Side-chain swaps in a minibinder against a KA1 domain-containing protein

The target was a KA1 domain-containing protein from Gammaproteobacteria.

Target sequence: MTYTRRMKRIAVLLLLMAFSGGVRSQDVAPEALLGTFEGPLVIGRDSMTLAFTFSMTGGELRAQLFSAAMGIYGMPADSVSVSENAVRIAIPRLDLEFTGRLRLDESGVRVQRIDGDWFQYSEMVPVILLPVDAPSF

Starting binder sequence: MLFLEKYKGKKLSPEEAEEVKKEFKEYLKENFGVDASEFGHVNLSPLSPEERKAVKELVRILAEAQ

Predicted complex (target, then binder):
């Protein structure tokens, strides 16, 4: 049985990940991410506003999802972590992963924008989240 | 494949990050037959669960490089 083209593609991706483990910069402080970040998830011509609210409890970063379209108003994420300038949020019961690049303000104290990718079911959707005082819905 | 080695240990400008993202989308199309939408939306239904996990890891690694 010959090695399939699909298996070769997976092996190439995994190899690239192994080589990507070079020099690392400092992690963005979780305190810089606290608050609410909101933006539109666009699929085709439809748009759904979503937001994440980040908080710190006992030194642990937490995130809650808000989406009126899904009927969700503060669903806690099962995991949230920051590594380097990236945040990752997982909510398995929604088959959801979000990976975002954290853009700091000029002072380096606060995150002013999250350039993310929303993974749900078979969809990968880019989402830009901006700080707001509270979810608009 | 060696395209990520040229970015190893580097921070990327916004322009460089967009080129890497474009190369990544082309890689998905060439290797898995996946097309991106006009707004950058990608349907990963042709990929197995294992391949989708690898895409998520690659996206995370690229995000950390920026």
């Amino acid at each position: 049985m010959t090695y399939t083209r699909r298996m070769k593609r997976i092996a190439v991706l995994l190899l690239l990940m192994a080589f990507s483990g070079g020099v690392r910069s400092q992690d963005v402080a979780p305190e810089a991410l606290l608050g609410t970040f909101e933006g539109p998830l666009v699929i085709g011509r439809d748009s759904m506003t979503l937001a994440f609210t980040f908080s710190m409890t006992g030194g642990e970063l937490r995130a809650q999802l808000f989406s009126a379209a899904m009927g969700i108003y503060g669903m806690p994420a099962d995991s949230v972590s920051v590594s380097e300038n990236a945040v990752r949020i997982a909510i398995p019961r929604l088959d959801l992963e979000f990976t975002g690049r954290l853009r700091l303000d000029e002072s380096g104290v606060r995150v002013q924008r999250i350039d993310g990718d929303w993974f749900q079911y078979s969809e990968m959707v880019p989402v830009i989240l901006l700080p707001v005082d509270a979810p608009s819905f | 494949m060696l395209f990520l080695e040229k970015y190893k240990g580097k921070k990327l400008s916004p322009e460089e990050a967009e080129e890497v993202k474009k190369e990544f989308k082309e890689y998905l199309k060439e290797n898995f037959g996946v097309d991106a939408s006009e707004f950058g939306h990608v349907n990963l239904s042709p990929l197995s669960p294992e391949e989708r996990k690898a895409v998520k890891e690659l996206v995370r690694i690229l995000a950390e490089a920026q």

All structures and binding effects described here were predicted by computation, and none is an experimental finding.

1. His41→Tyr. In the binder's strand, His41 hydrogen-bonded to target Glu123 and lay against both that residue and Val125. Predicted affinity decreased relative to the starting design, which remained the incumbent. The variant could not be placed on the target with confidence. Tyrosine is longer than histidine and lacks its ring nitrogens, so it may have been unable to keep the same bond and fit.

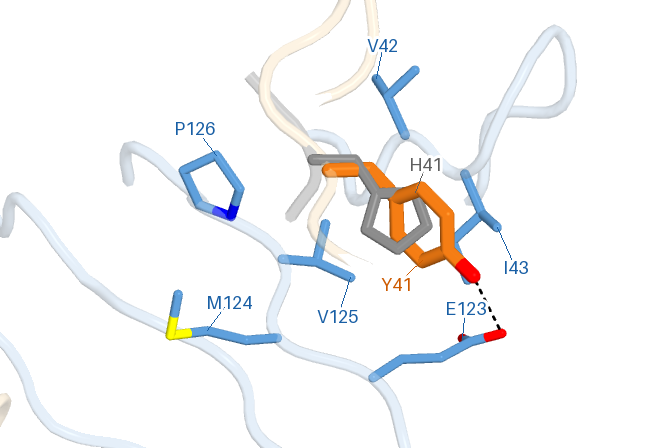
His41→Tyr beside target Glu123 and Val125, with the old side chain in gray, the new one in orange and target residues in blue. In every panel, a dashed line is a polar contact in that particular model; the description keeps to bonds found in a majority of the models.

2. Val55→Tyr. Val55, in the binder's third helix, only grazed target Phe119 and Met124. In predicted binding, the variant underperformed the incumbent and was dropped. No reliable binding arrangement emerged. Although the neighboring target residues were hydrophobic, the space may have been too small for a large ring bearing a hydroxyl.

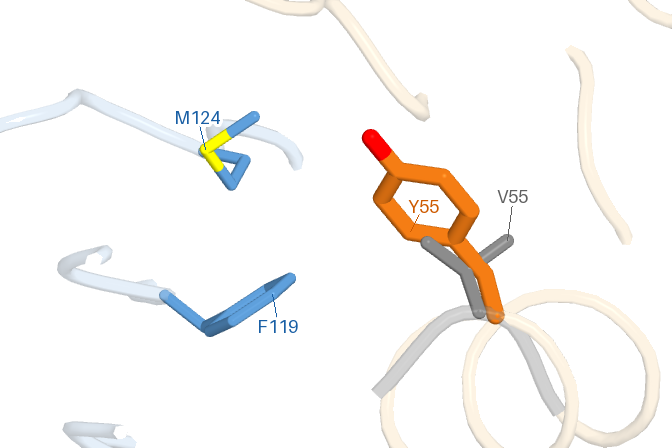
Val55→Tyr with target Phe119 and Met124.

3. Phe32→Tyr and Pro46→Phe. Neither Phe32, in the binder's second helix, nor Pro46, in a loop, made lasting contact with the target. The modelled grip was looser than before, and neither swap was kept. The variant's position on the target was uncertain, and the contacts did not explain why. An effect on the binder's own fold was possible, since proline restrains a loop and tyrosine adds a polar group.

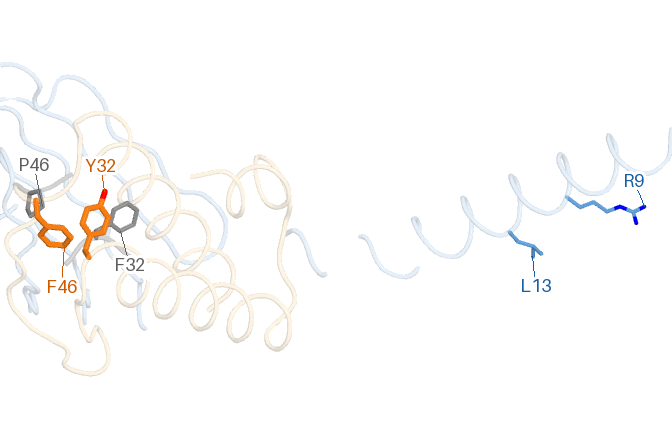
Phe32→Tyr and Pro46→Phe, with target Arg9 and Leu13.

4. Val59→Phe. Val59, in the third helix, rested against target Thr99, Asp117 and Phe119. Relative to the incumbent, predicted binding improved greatly, and this variant took its place. The binder shifted, with Phe59 contacting target Asp117, Phe119 and Met124 instead. Binder Lys21 gained a salt bridge to target Asp117, while binder His41 reached target Ile43 and hydrogen-bonded to the backbone of Gly44. Contacts from binder Leu44 to target Phe119 and from binder Gln66 to target Arg101 were lost. The broad ring probably covered the hydrophobic patch formed by Phe119 and Met124 better than valine had, and the new polar contacts may have added to the gain.

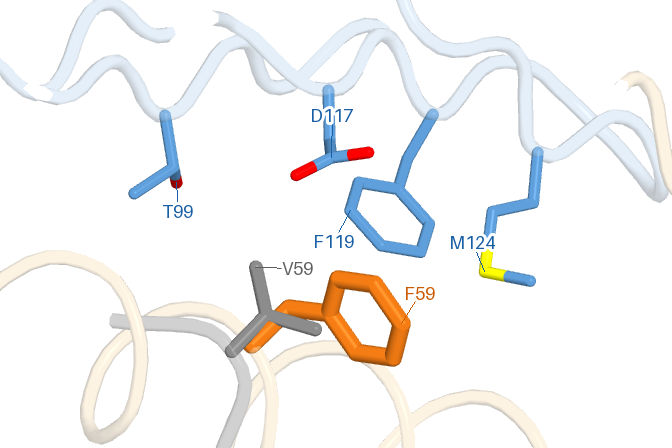
Val59→Phe among target Thr99, Asp117, Phe119 and Met124.

5. Ala17→Gly and Leu44→Val. Ala17, in the second helix, brushed target Arg101. Leu44, just past the binder's strand, formed a backbone hydrogen bond with target Ser122 and leaned on Met124. Predicted affinity decreased sharply, so the incumbent stood. The model found no dependable placement for the variant. Glycine tends to destabilize helices, and valine is shorter than leucine and branches nearer the backbone, so either swap could have been responsible.

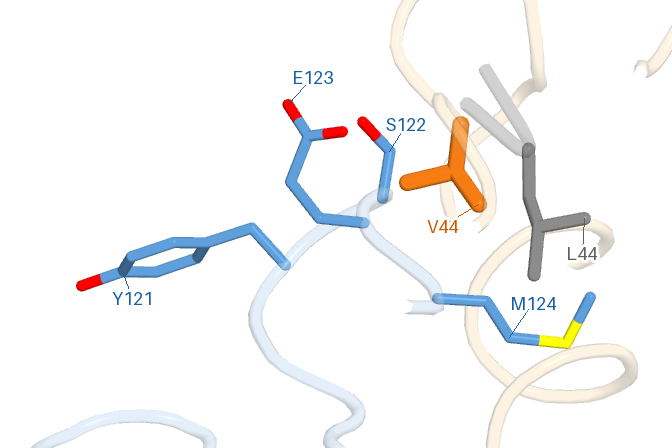
Leu44→Val near target Ser122 and Met124.

6. Asn43→Tyr. Asn43, in the binder's strand, hydrogen-bonded to target Ser122. The variant's computed binding fell far short of the incumbent's, and it was discarded. Its docking was too uncertain to assign contacts. A small amide plausibly suited this polar spot beside the paired backbones, where a bulky ring could have both broken the bond and crowded the strands.

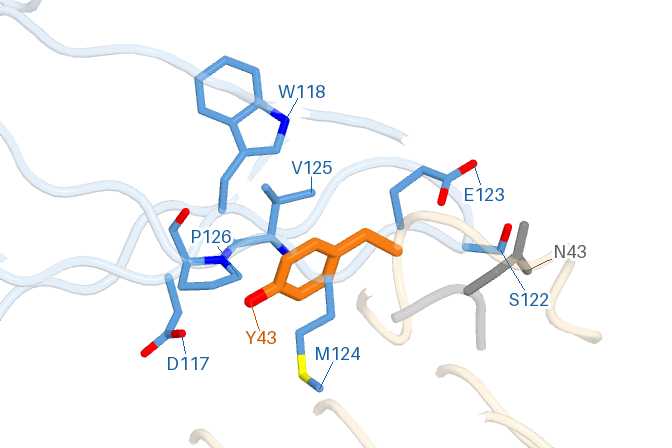
Asn43→Tyr near target Ser122, Glu123 and Met124.

7. Ala17→Ser and Phe59→Met. Binder Ala17 lay at the fringe of target Arg101, while Phe59 contacted target Asp117, Phe119 and Met124. The predicted grip was much looser than before, and the incumbent was retained. Ser17 made no persistent contact, and Met59 kept Phe119 and Met124 but not Asp117. The binder moved, losing the salt bridge from its Lys21 to target Asp117, the contact from its Phe39 to target Val42, and the bond from its His41 to target Gly44. Flexible methionine may have been a poor substitute for a rigid ring, although the serine could also have contributed.

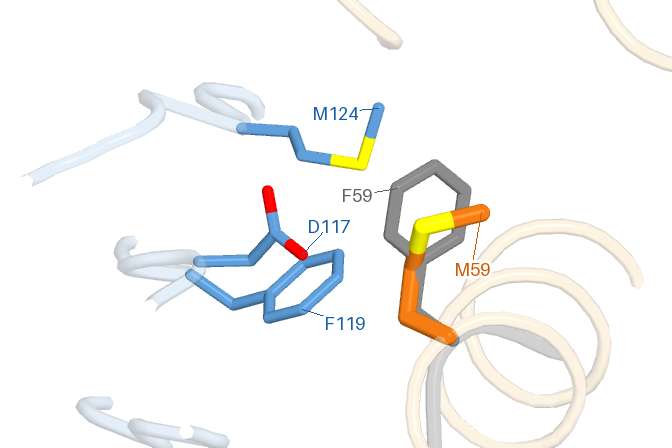
Phe59→Met with target Asp117, Phe119 and Met124.

8. Phe39→His. Phe39, in the loop before the binder's strand, sat against target Val42. Compared with the incumbent, modelled binding deteriorated markedly, and the swap was rejected. His39 only skimmed target Pro126 in a shifted complex. Binder His41 lost target Ile43 and Gly44, and binder Asn43 lost its bond to target Ser122, although binder Leu44 and Gln66 regained target Phe119 and Arg101, respectively. The nonpolar contact with valine probably helped hold the adjacent strand in place, a role less suited to a smaller, polar ring.

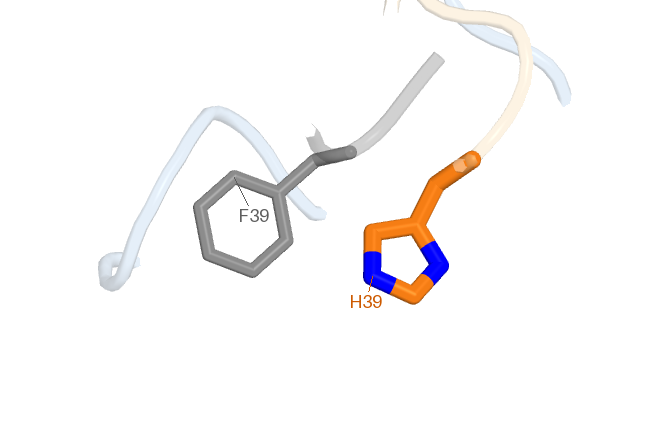
Phe39→His, with no target residue near enough to be drawn.

9. Pro14→Asp and Ala63→Phe. Pro14, early in the second helix, lightly touched target Arg101. Ala63, in the third, had glancing contacts with target Asn85, Ala86, Thr99, Gly100 and Arg101. Affinity was predicted to decrease steeply, leaving the incumbent in place. Asp14 formed a salt bridge with target Arg103, and Phe63 lay on target Ala86 and Thr99. The binder shifted, and its Arg52 and Gln66 gained contacts with target Ser122 and Arg101, respectively. However, binder Val55 left target Phe119, and binder Ala65 lost a backbone bond to target Asn85. The ring may have wedged the helix out of position, but the two swaps were not separated.

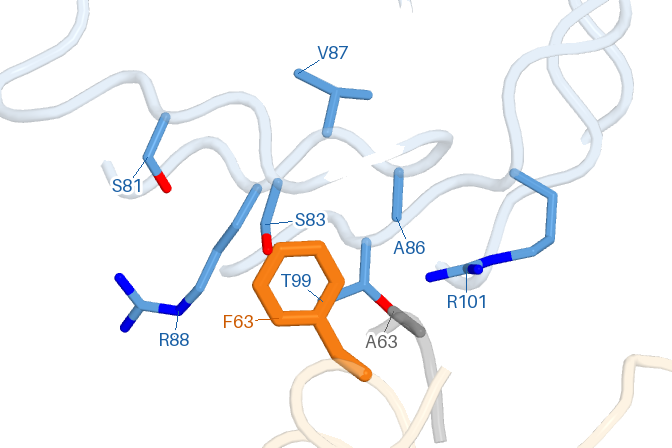
Ala63→Phe near target Ala86, Thr99 and Arg101.

10. Leu44→Ile and Leu62→Arg. Binder Leu44 bonded through its backbone to target Ser122 and contacted Met124, while Leu62, in the third helix, just reached target Arg101. In the prediction, the variant underperformed the incumbent by a wide margin and was set aside. No trustworthy complex was obtained. Isoleucine, like valine, branches close to the backbone and may have fitted poorly, while the new arginine may have been repelled by target Arg101.

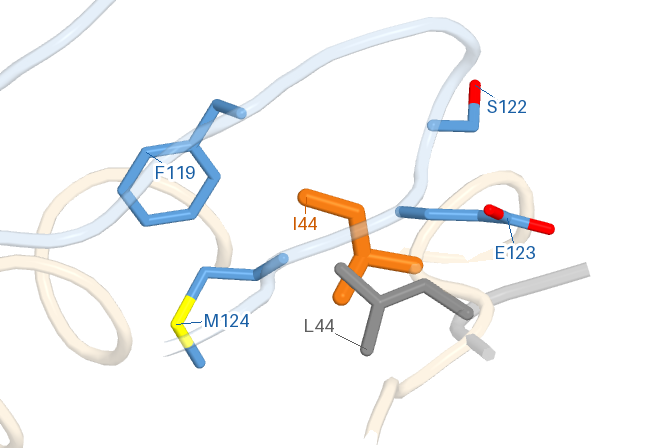
Leu44→Ile with target Phe119, Ser122 and Met124.

11. Val20→Ala and Glu64→Gln. Val20, in the second helix, had no consistent target contact. Glu64, at the end of the third, sat loosely beside target Ser83, Glu84, Asn85 and Ala86. The computed grip was tighter than before, and the variant became the incumbent with both swaps. The binder settled differently, with Gln64 hydrogen-bonded to target Ser83 and Ala20 still making no regular contact. A neutral amide may have suited the neighborhood of acidic Glu84 better than a carboxylate. Alanine could also have helped by altering the binder's internal packing, so neither swap could be credited alone.

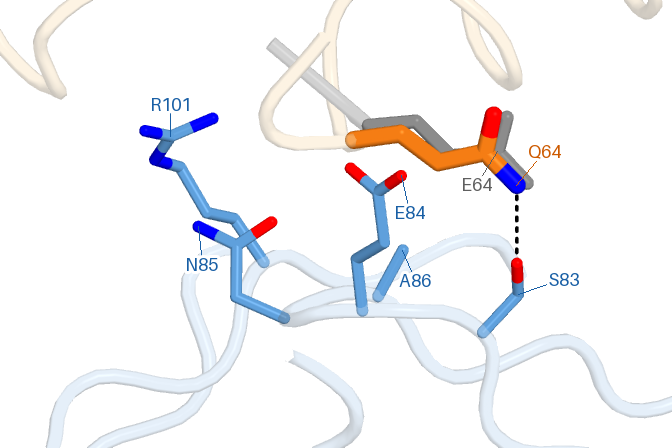
Glu64→Gln beside target Ser83, Glu84, Asn85 and Ala86.

12. Arg60→Pro and Gln64→Asn. Arg60, in the third helix, formed a salt bridge with target Glu97 and lay against Thr99 and the like-charged Arg88. Binder Gln64 bonded to target Ser83. Against the incumbent, predicted binding deteriorated severely, and both swaps were abandoned. Pro60 still touched target Arg88 and Thr99 but had no salt bridge. Asn64 bonded to the target backbone at Ser83, Asn85 and Ala86 and contacted Glu84. As the binder shifted, its Leu44 reached target Phe119, its Ala65 bonded to target Arg101, and its Asn43 lost target Ser122. The missing salt bridge and proline's tendency to distort a helix may have outweighed the new bonds, though asparagine's part remained unresolved.

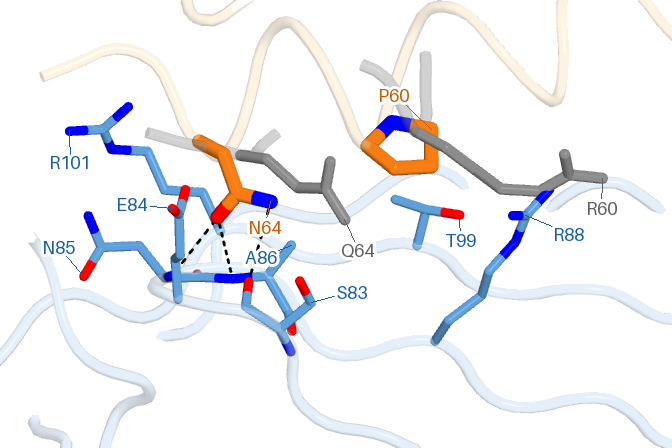
Arg60→Pro and Gln64→Asn near target Ser83, Asn85, Ala86, Arg88 and Thr99.

13. Val42→Glu and Lys56→Phe. Val42, in the binder's strand, paired backbone to backbone with target Met124 and also nestled against it. Lys56, in the third helix, lay along target Glu97 and Phe119. Modelled affinity decreased substantially, and the incumbent was unchanged. The variant adopted no well-defined position. Glutamate would have put a charge against a hydrophobic methionine, while phenylalanine removed a positive charge near an acidic residue, and either could have been costly.

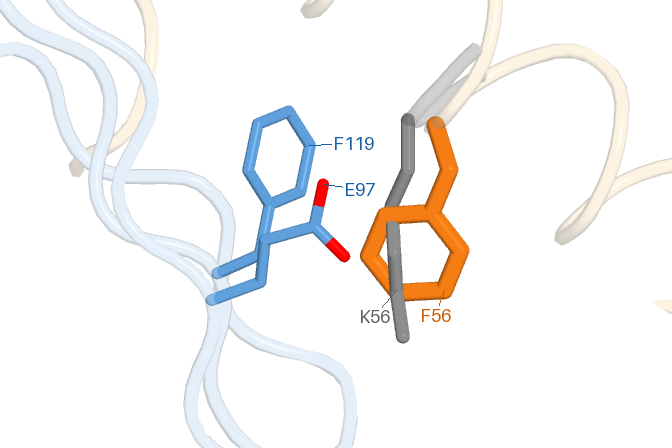
Lys56→Phe with target Glu97 and Phe119.

14. Val42→Glu and Ala63→Leu. Binder Val42 made its backbone and packing contacts with target Met124, and binder Ala63 hydrogen-bonded through its backbone to target Arg101. The variant's predicted binding trailed the incumbent's badly, and it was not kept. Its placement was again unreliable. This outcome, with those of variants 9 and 13, was consistent with poor tolerance of an acid at binder position 42 and of bulk at 63, although neither had been tested alone.

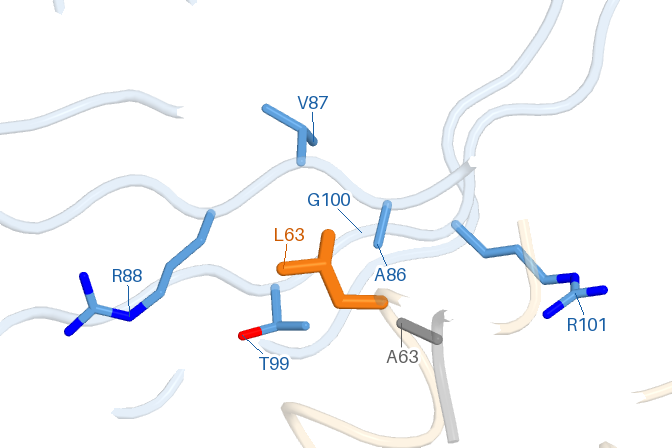
Ala63→Leu near target Ala86, Thr99, Gly100 and Arg101.

15. Leu44→Arg. Binder Leu44 extended the backbone pairing to target Ser122, with its side chain against Met124. The expected grip was far looser than before, so leucine stayed. No convincing bound arrangement was found. Unlike the earlier swaps here, this one was made alone, and it suggested that a long, charged side chain was unsuited to this hydrophobic surface.

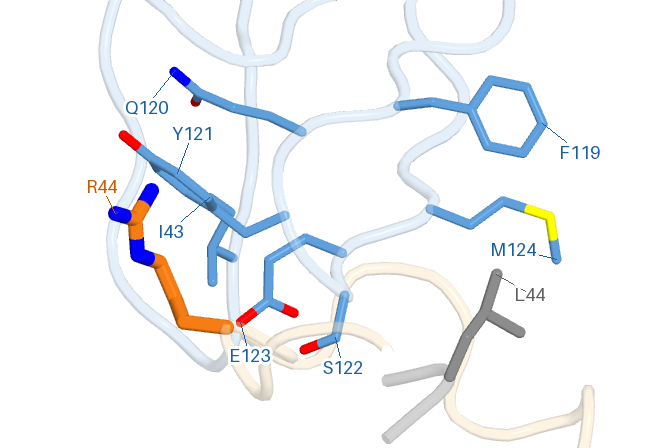
Leu44→Arg near target Phe119, Ser122 and Met124.

16. Phe59→Lys. The ring of binder Phe59 spanned target Asp117, Phe119 and Met124. Relative to the incumbent, computed binding deteriorated greatly, and phenylalanine was retained. The model could not settle on a complex. Lysine might in principle have paired with Asp117, but covering the two hydrophobic residues appeared to matter more, in keeping with the valine and methionine results.

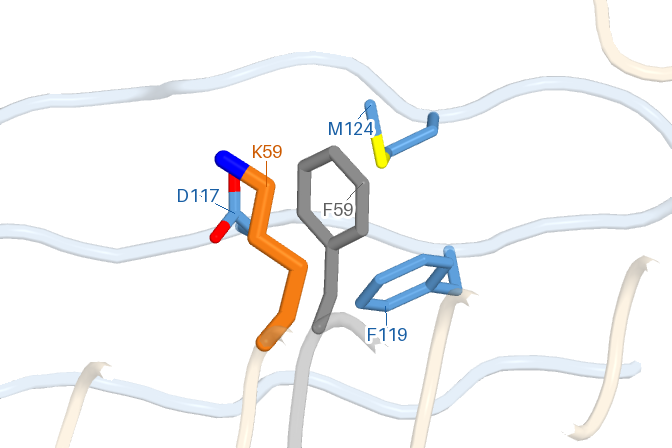
Phe59→Lys with target Asp117, Phe119 and Met124.

17. Pro14→Glu. In the incumbent, binder Pro14 rested against target Arg101. Predicted affinity increased, and this variant became the new incumbent. Glu14 kept that contact and formed salt bridges with both target Arg101 and Arg103. Binder Phe24 also gained contact with target Met124, and the backbone of binder Ala65 bonded to target Arg101. An acid probably complemented the pair of arginines. Aspartate had also reached Arg103 in variant 9, where the accompanying Ala63→Phe may have masked any benefit.

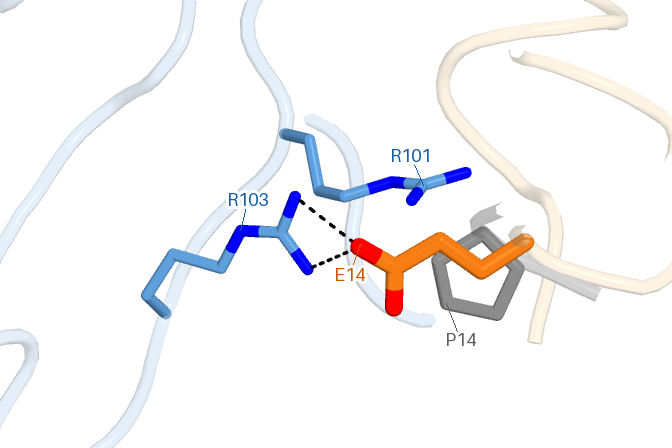
Pro14→Glu with target Arg101 and Arg103.

18. Val42→Trp. Binder Val42 lay against target Met124 and shared backbone hydrogen bonding with it. In modelled binding, the variant underperformed the incumbent, which was kept. Trp42 preserved both interactions. Binder Phe39 gained contacts with target Gly44 and Arg45, as did binder Arg52 with target Ser122. However, binder Phe24 no longer touched target Met124, and binder His41 no longer packed against target Glu123. The large indole may have displaced neighbors that compact valine had accommodated.

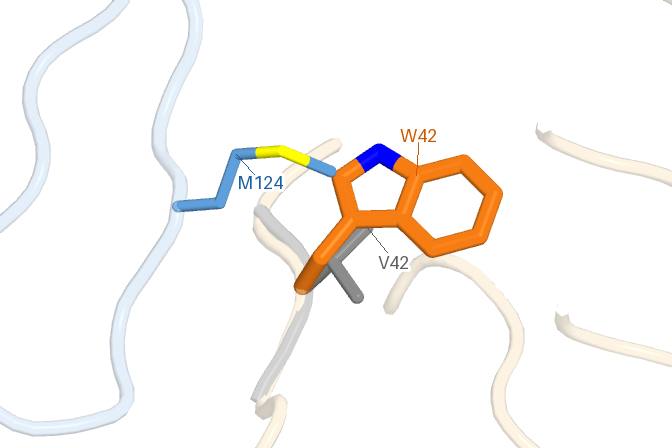
Val42→Trp with target Met124.

The best design overall was variant 17, which carried Pro14→Glu, Val20→Ala, Val59→Phe and Glu64→Gln. It was predicted to bind far better than the starting design, and its interface was modelled with confidence.

Final binder sequence: MLFLEKYKGKKLSEEEAEEAKKEFKEYLKENFGVDASEFGHVNLSPLSPEERKAVKELFRILAQAQ

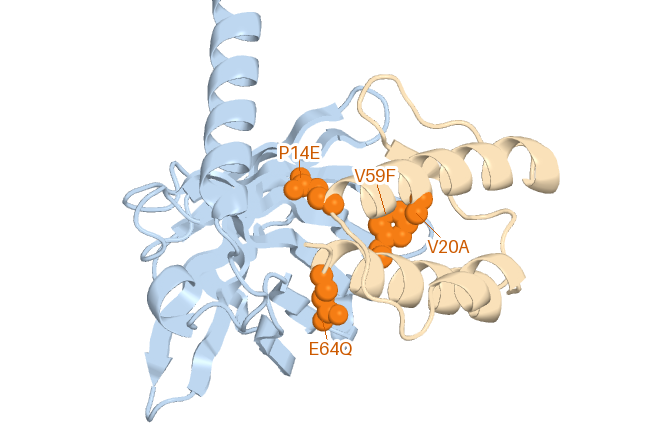
The whole final complex, with the target in pale blue, the binder in pale orange and side chains that differ from the start as orange spheres.

For this target, the predictions favored backbone pairing with its Ser122 and Met124, combined with hydrophobic cover over its Phe119 and Met124. On the binder, that meant phenylalanine at 59, compact valines at 42 and 55, and leucine at 44. Binder Phe39 against target Val42 appeared to steady the strand, while binder His41 and Asn43 supplied hydrogen bonds around target Gly44, Ser122 and Glu123.

Around this core, the predictions favored complementary charges, most clearly glutamate at binder position 14 facing target Arg101 and Arg103. The best design also paired binder Lys11, Lys21 and Arg60 with target Glu84, Asp117 and Glu97, respectively. Alanine at binder position 63 and glutamine at 64, near target Ser83, were favored too, on evidence from paired swaps only.

Single swaps argued against positive charge at binder positions 44 and 59, histidine at 39, and larger aromatic side chains at 41, 42, 43 and 55. Paired swaps suggested, less firmly, avoiding an acid at 42, valine or isoleucine at 44, proline at 60 and bulk at 63.